# Fitting a nanobody to the helical face of an Smr domain

How does a binder cover a greasy patch that is ringed with charges? This site on the Smr domain-containing protein from a Marinimicrobia bacterium sets leucines and phenylalanines among lysines, aspartates and glutamate. Burying nonpolar surface generally pays, whereas burying a charge without a partner is costly.

Target sequence: MDIIDLHGLKHSDGKLKVLLFIEKNLDNLPIEIITGNSIEMQKIVKDVADSFELKISFPNHKNLGSLIITEKY

Starting nanobody: QVQLVESGGGLVQAGGSLRLSCAASGRTDSVSAMAWFRRAPGKEREFVAAILFSRRFTYYTDSVKGRFTISRDHAKNTVSLQMNSLRPEDTAVYYCAAASFDSRTGGLDPSWGQGTRVTVSA

This is the structural model for those sequences.
């Protein structure tokens, strides 16, 4: 599973990374995006995933610093 | 190794339009996306719009949706930002960015232009 780490990045700079990472991995799901504790970065990832018609989830209830991107089905 | 030259900035009255262009040169065959960012006086740089080349997906920050349109021109090395219904809040230096993605490492290291100034007067 491919992973990108966005924690510590400015939210505007992270947007382009999220867009390109998701688009390049549309045929290689699931993928993981490390957001850290940033609610704003989580919203960025959600908004981008929604625009690709993908689903997001947390890896588990104890790990809220990452998002998993999967197909919607 | 990608050089970016922005053009099309200027002074315009509120409600007016401008079209920005960004020409990429150099090692452009690896460029996967181009984007526009802007920095208003005293503020941090913010994302405006992006176009991803593989599937031609476009993305906009909420404040410009419906007013700005990013497009890639026939030259394939030029990206434009059509800015309509301009407001004083859109006043900023607009920067073009070009990005390549290494899928094995997840690395992204964009190249940046020097910027073009847009001033929107009331």
């Amino acid at each position: 599973m491919d992973i990108i780490d966005l924690h510590g990045l400015k939210h505007s700079d992270g947007k382009l990374k999220v867009l390109l990472f998701i688009e390049k991995n549309l045929d290689n799901l699931p993928i993981e995006i490390i957001t850290g504790n940033s609610i704003e970065m989580q919203k960025i990832v959600k908004d981008v995933a929604d625009s690709f018609e993908l689903k997001i989830s947390f890896p588990n209830h104890k790990n809220l610093g990452s998002l998993i991107i999967t197909e919607k089905y | 190794q990608v050089q970016l030259v922005e053009s099309g900035g200027g002074l315009v009255q509120a409600g007016g339009s401008l079209r920005l262009s960004c020409a990429a040169s150099g090692r452009t065959d690896s460029v996967s996306a181009m984007a526009w960012f802007r920095r208003a006086p005293g503020k941090e740089r913010e994302f405006v719009a992006a176009i991803l080349f593989s599937r031609r997906f476009t993305y906009y920050t909420d404040s410009v949706k419906g007013r700005f349109t990013i497009s890639r021109d026939h030259a394939k090395n030029t990206v434009s930002l059509q800015m309509n219904s301009l407001r004083p809040e859109d006043t900023a230096v607009y920067y073009c960015a070009a990005a390549s993605f290494d899928s094995r490492t997840g690395g992204l290291d964009p190249s940046w232009g020097q910027g073009t100034r847009v001033t929107v007067s009331a």

All structures and binding effects here are computed, not measured. Numbering runs sequentially along each chain, without an antibody scheme. Every mutation is made in the nanobody, on the best design so far, called the parent sequence.

## 1. Positions 32, 55 and 101

Q: How do Ser32 to Arg, Arg55 to Tyr and Phe101 to Ile together affect complex formation?

A: It is predicted to be disfavoured. In the parent sequence, Arg55 in CDR2 forms a salt bridge with target Asp27, and Phe101 in CDR3 rests against target Leu20, Phe21 and Lys24. Losing that charge or that ring may matter, but the mutant has no reliable pose to inspect. The parent sequence stays.

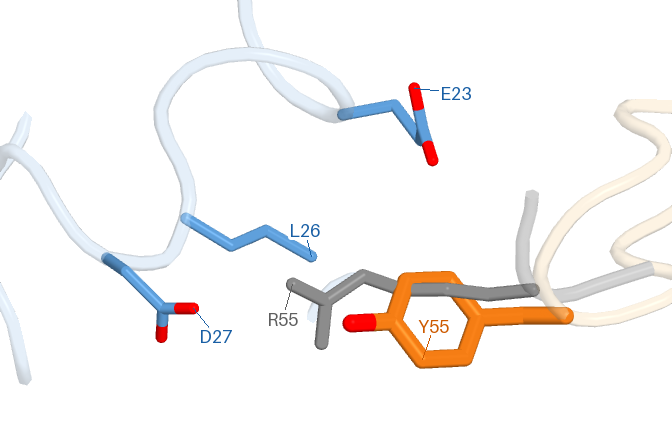
Arg55 to Tyr, with the old side chain gray, the new one orange, and target Glu23, Leu26 and Asp27 blue. These views use one predicted model apiece and draw its polar contacts as dashes; the text counts only contacts that most of the models share.

## 2. Position 54

Q: What is the expected affinity change for Ser54 to Gly?

A: None to speak of is predicted. This CDR2 serine hydrogen-bonds to target Glu23, which glycine only grazes, so the bond appears dispensable. The mutation is not kept.

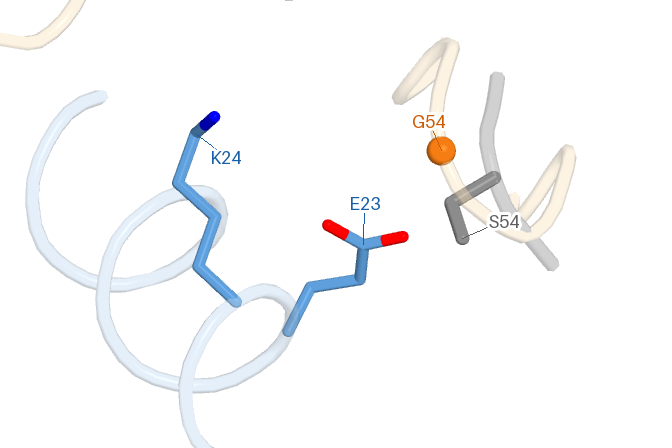
Ser54 to Gly, beside target Glu23 and Lys24.

## 3. Position 108

Q: Leu108 to Trp would impair recognition of the target. True?

A: Not true; predicted recognition stays steady. Leu108 in CDR3 lies against target Leu16, Lys17 and Leu20. Tryptophan retains the Leu20 packing and makes a backbone hydrogen bond to Lys17, apparently an even trade. Leucine remains.

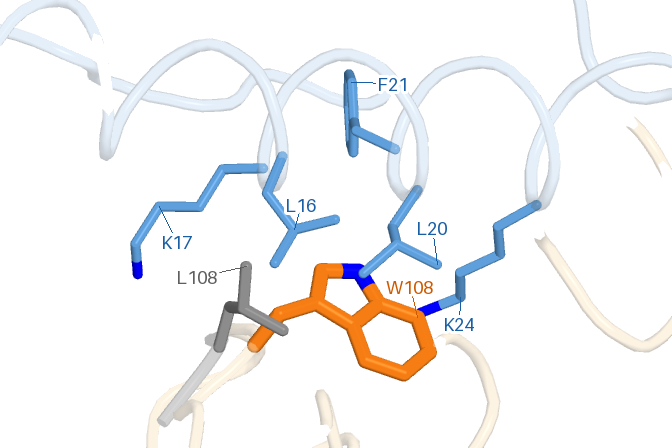
Leu108 to Trp, near target Leu16, Lys17 and Leu20.

## 4. Positions 50 and 101

Q: What do Ala50 to Leu and Phe101 to Trp do to complex formation?

A: They are predicted to disfavour it. Leu50 in CDR2 reaches target Leu19, but the binder's Leu52 loses that contact, and Trp101 gives up target Leu20. The larger side chains may crowd the interface, though neither can be blamed alone. Both are dropped.

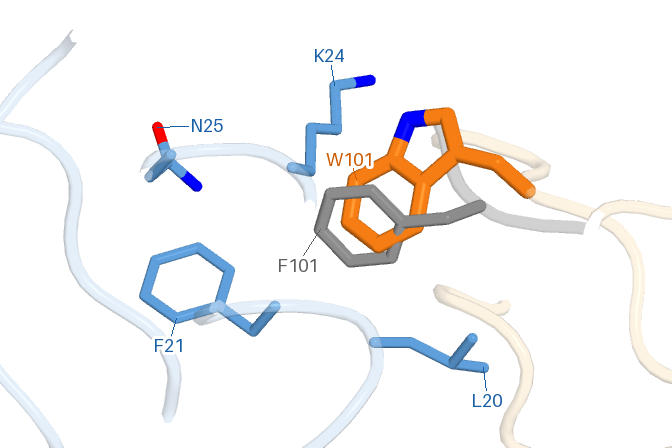
Phe101 to Trp, near target Leu20, Phe21 and Lys24.

## 5. Positions 55, 57 and 108

Q: What affinity change is expected from Arg55 to Phe, Phe57 to Met and Leu108 to Tyr?

A: A predicted decrease. The mutant removes the charge facing target Asp27, the CDR2 ring touching target Phe52 and the leucine beside target Leu16. It cannot be placed with confidence, so the cause is unresolved, and the parent sequence stands.

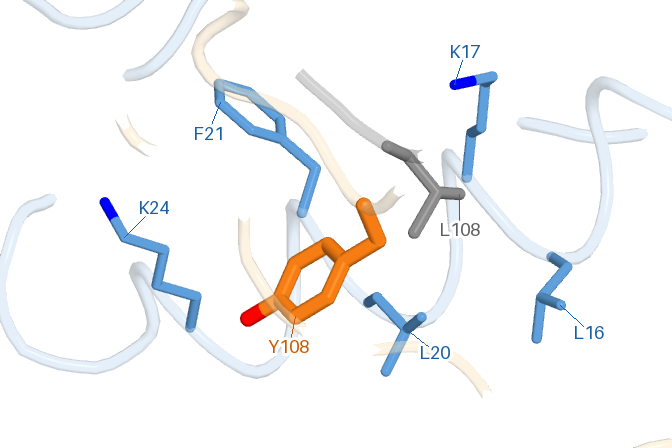
Leu108 to Tyr, with target Leu16, Lys17 and Leu20.

## 6. Position 103

Q: Ser103 to Phe would impair recognition. True?

A: Not true; modelled recognition holds level. This CDR3 serine has no lasting contact, whereas phenylalanine meets target Phe21 and Lys24. Meanwhile, binder Ser54 loses its hydrogen bond. Added contact need not mean improvement, and serine stays.

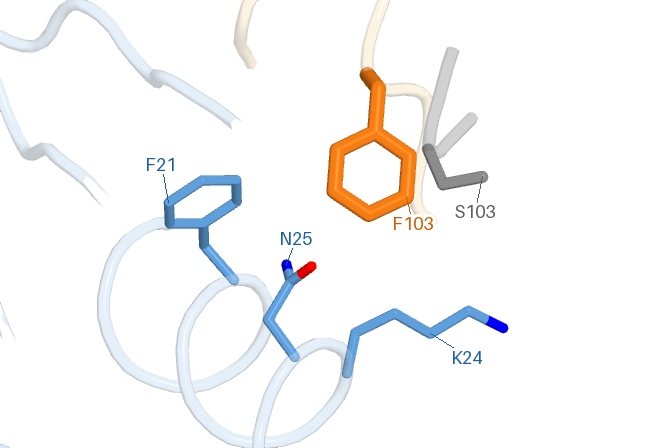
Ser103 to Phe, with the old binder laid onto the new pose, near target Phe21, Lys24 and Asn25.

## 7. Position 100

Q: How does complex formation respond to Ser100 to Ile?

A: It is predicted to be unaffected. Neither side chain engages the target consistently from this CDR3 position, which probably explains the indifference. The mutation is set aside.

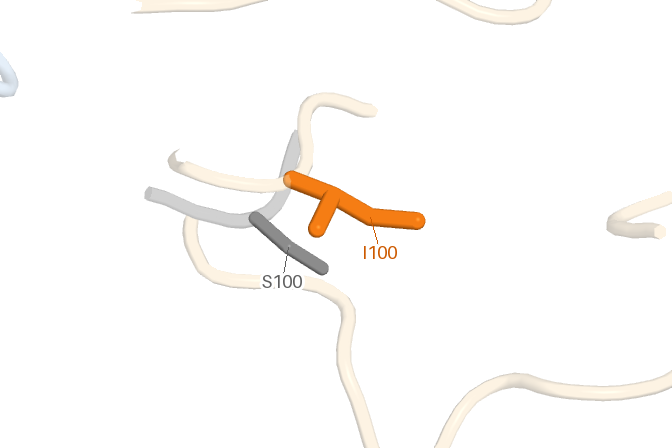
Ser100 to Ile, with no target residue close enough to draw.

## 8. Positions 35, 52 and 55

Q: What is the expected affinity change for Ala35 to Val, Leu52 to His and Arg55 to Thr?

A: A large predicted decrease. In the parent sequence, Ala35 in CDR1 brushes target Leu16, Leu52 in CDR2 sits against target Leu19 and Glu23, and Arg55 pairs with target Asp27. No dependable pose emerges to show which change matters, and none is kept.

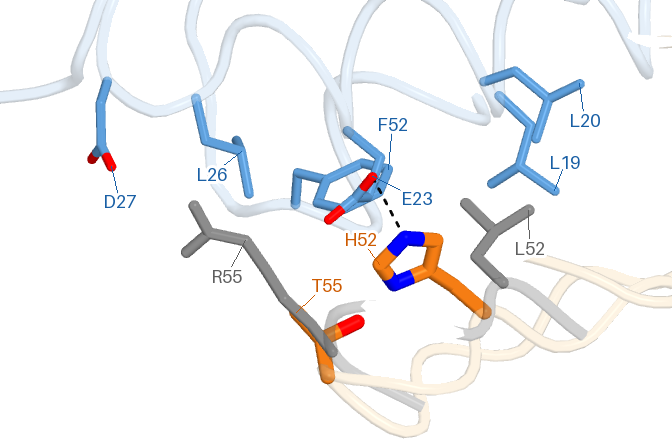
Leu52 to His and Arg55 to Thr, near target Leu19, Glu23, Leu26 and Asp27.

## 9. Positions 32, 54 and 103

Q: Ser32 to Ile, Ser54 to Asn and Ser103 to His would impair recognition. True?

A: Not true; recognition is predicted to change little. Ile32 in CDR1 settles on target Leu20, Asn54 preserves the hydrogen bond to target Glu23, and His103 finds no regular partner. Losses elsewhere, including Arg55's backbone hydrogen bond to target Glu23, may offset the new packing. The parent sequence is retained.

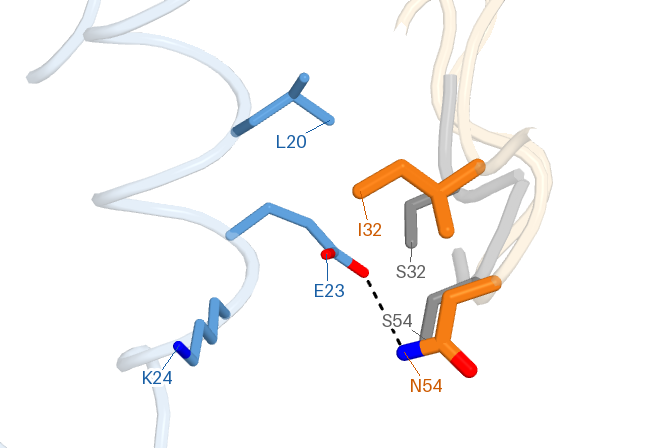
Ser54 to Asn and Ser32 to Ile, beside target Leu20, Glu23 and Lys24.

## 10. Position 52

Q: What does Leu52 to His alone do to complex formation?

A: It is predicted to be strongly disfavoured. The mutant has no trustworthy pose, but a polar ring plausibly fits poorly where leucine covers target Leu19 and Glu23. This mutation could by itself account for mutant 8. Leucine stays.

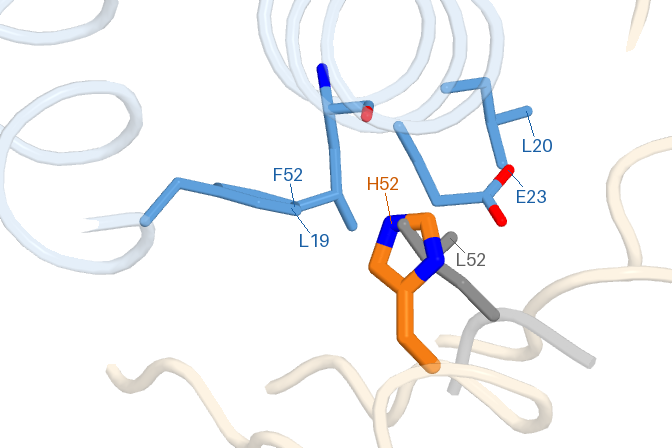
Leu52 to His, among target Leu19, Leu20, Glu23 and Phe52.

## 11. Positions 32 and 55

Q: What affinity change is expected from Ser32 to Asp with Arg55 to Ser?

A: A predicted increase. Asp32 forms a salt bridge with target Lys24, which serine only skimmed. Ser55 gives up target Leu26 and Asp27 but adds a hydrogen bond to target Glu23. The new charge pair is a plausible contributor, although it is not tested alone. This mutant becomes the parent sequence.

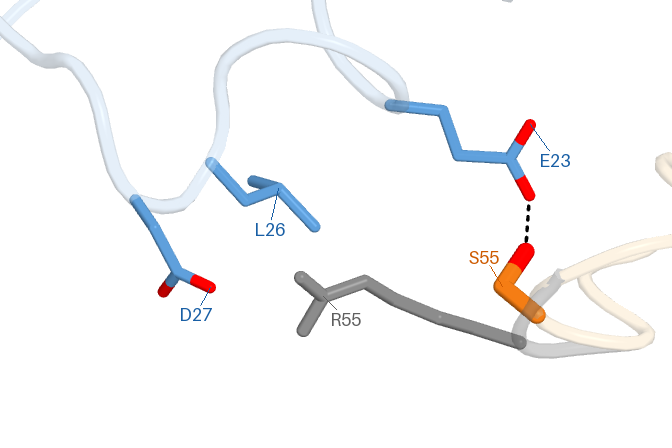
Arg55 to Ser, beside target Glu23, Leu26 and Asp27.

## 12. Positions 32 and 57

Q: Asp32 to Ser with Phe57 to Val would impair recognition. True?

A: True, according to the prediction. The salt bridge to target Lys24 disappears, and where Phe57 spans target Leu19, Ser51 and Phe52, the smaller valine reaches only the last. Either loss could be responsible, and both mutations are discarded.

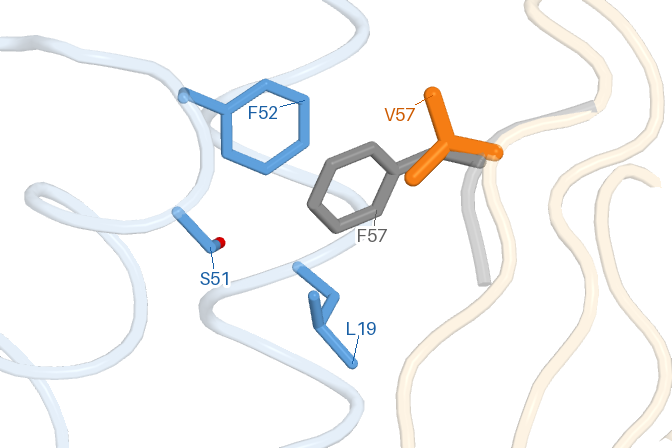
Phe57 to Val, near target Leu19, Ser51 and Phe52.

## 13. Positions 35, 55 and 57

Q: How do Ala35 to Ile, Ser55 to Lys and Phe57 to Tyr affect complex formation?

A: It is predicted to be disfavoured. Ile35 touches target Leu16, as alanine now does. Lys55 gains target Leu26 but keeps only the backbone hydrogen bond to Glu23, while Tyr57 loses target Leu19 and Ser51. Thinner CDR2 contact may be the reason. The parent sequence stands.

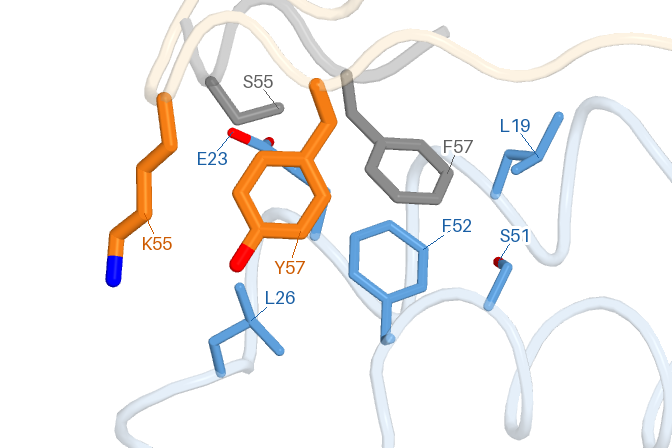
Phe57 to Tyr and Ser55 to Lys, with target Leu19, Glu23, Leu26, Ser51 and Phe52.

## 14. Position 106

Q: What is the expected affinity change for Gly106 to His?

A: An increase is predicted. Gly106 in CDR3 offers only a backbone hydrogen bond to target Lys17. Histidine keeps it, hydrogen-bonds to target Asp2 and the backbone of Ile3, and lies against target Ile4 and Phe21. A ring that is both flat and polar seems well suited to this mixed surface. His106 joins the parent sequence.

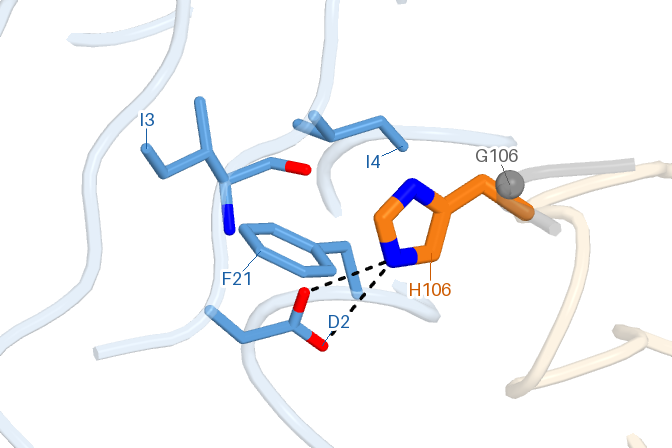
Gly106 to His, beside target Asp2, Ile3, Ile4 and Phe21.

## 15. Positions 55, 103 and 110

Q: Ser55 to Arg, Ser103 to Thr and Pro110 to Leu would impair recognition. True?

A: Not true; recognition is predicted to improve. Arg55 recovers target Leu26 and the salt bridge to Asp27, now with binder Asp32 also in place. Thr103 leans on target Lys24, which serine hardly reached, and Leu110 in CDR3 comes into light contact with target Asp13 and Leu16. Having both salt bridges may help, but the credit cannot be divided. All three mutations are carried forward.

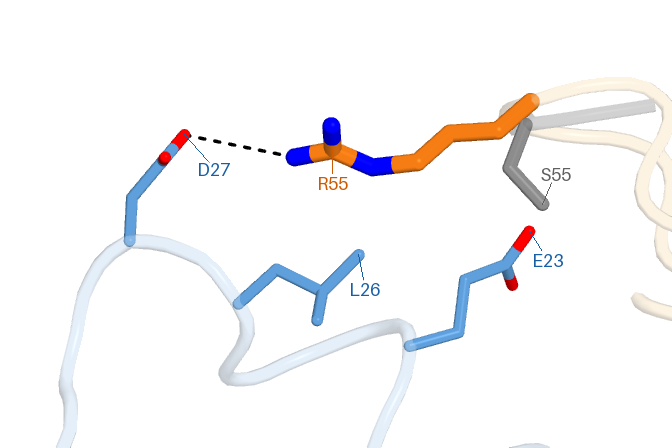
Ser55 to Arg, near target Glu23, Leu26 and Asp27.

## 16. Positions 101, 103 and 110

Q: What do Phe101 to Val, Thr103 to Lys and Leu110 to Tyr do to complex formation?

A: They are predicted to disfavour it strongly. Val101 holds target Leu20 but loses Ile4 and Phe21. Lys103 leaves target Lys24, perhaps through charge repulsion. Tyr110 meets target Leu16 as binder Phe37 loses it, and His106 no longer bonds to target Asp2 or Ile3. The disruption appears to spread beyond the mutated positions, and the mutant is dropped.

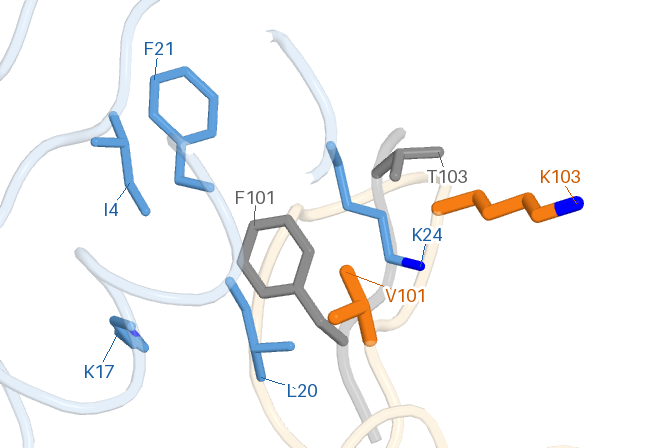
Phe101 to Val and Thr103 to Lys, with target Ile4, Leu20, Phe21 and Lys24.

## 17. Position 29

Q: What affinity change is expected from Asp29 to Glu?

A: Essentially none is predicted. The mutation preserves the charge at a CDR1 position where neither residue maintains contact with the target. The parent sequence is unchanged.

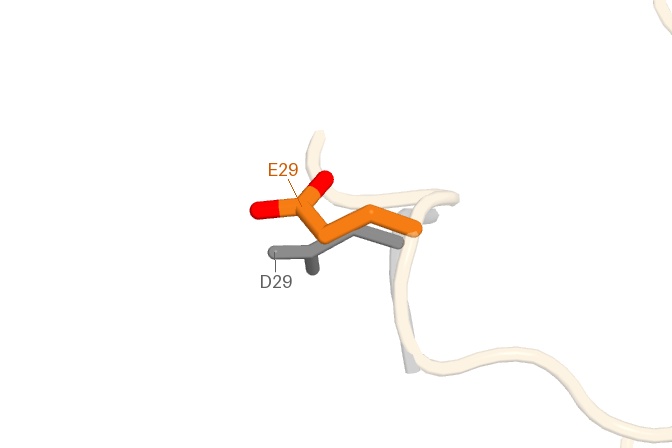
Asp29 to Glu, with no target residue near enough to show.

## What this target wants from a binder

The best design is mutant 15, which differs from the start by Ser32 to Asp, Ser103 to Thr, Gly106 to His and Pro110 to Leu. Its predicted binding is far better than the starting nanobody's, with moderate confidence in the modelled interface.

Final sequence: QVQLVESGGGLVQAGGSLRLSCAASGRTDSVDAMAWFRRAPGKEREFVAAILFSRRFTYYTDSVKGRFTISRDHAKNTVSLQMNSLRPEDTAVYYCAAASFDTRTHGLDLSWGQGTRVTVSA

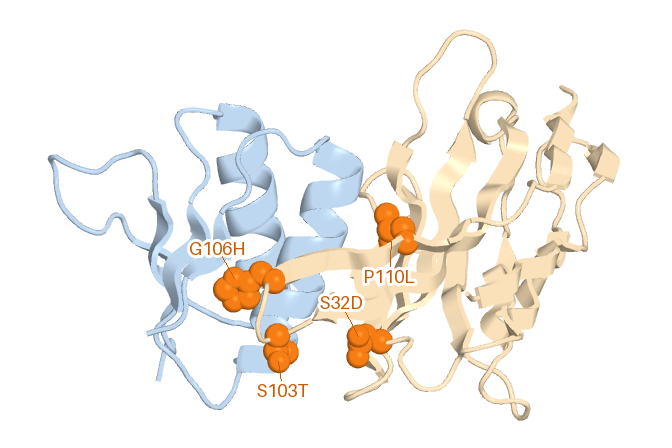
The final complex, with the target pale blue, the binder pale orange and side chains that differ from the start as orange spheres.

The predictions favour a nonpolar centre. Leu52 covers target Leu19 and Leu20, Phe101 meets target Ile4, Leu20 and Phe21, and Phe57 lies against target Ser51 and Phe52. The binder's Phe37, Phe47 and Tyr59 extend this surface, and its Arg45 pairs with target Asp13, though these four are never varied.

Around the rim, the predictions favour complementary polar groups: Asp32 for target Lys24, Arg55 for target Asp27, and His106 for target Asp2 and the neighbouring backbone. Only the histidine's benefit is isolated by a single mutation. Binder positions 29, 54, 100, 103 and 108 tolerate the single substitutions tried.

The clearest thing to avoid is histidine in place of Leu52. Every mutant that replaces Phe57 or Phe101 is also predicted to bind less well, always alongside other mutations, so keeping both rings is the cautious choice.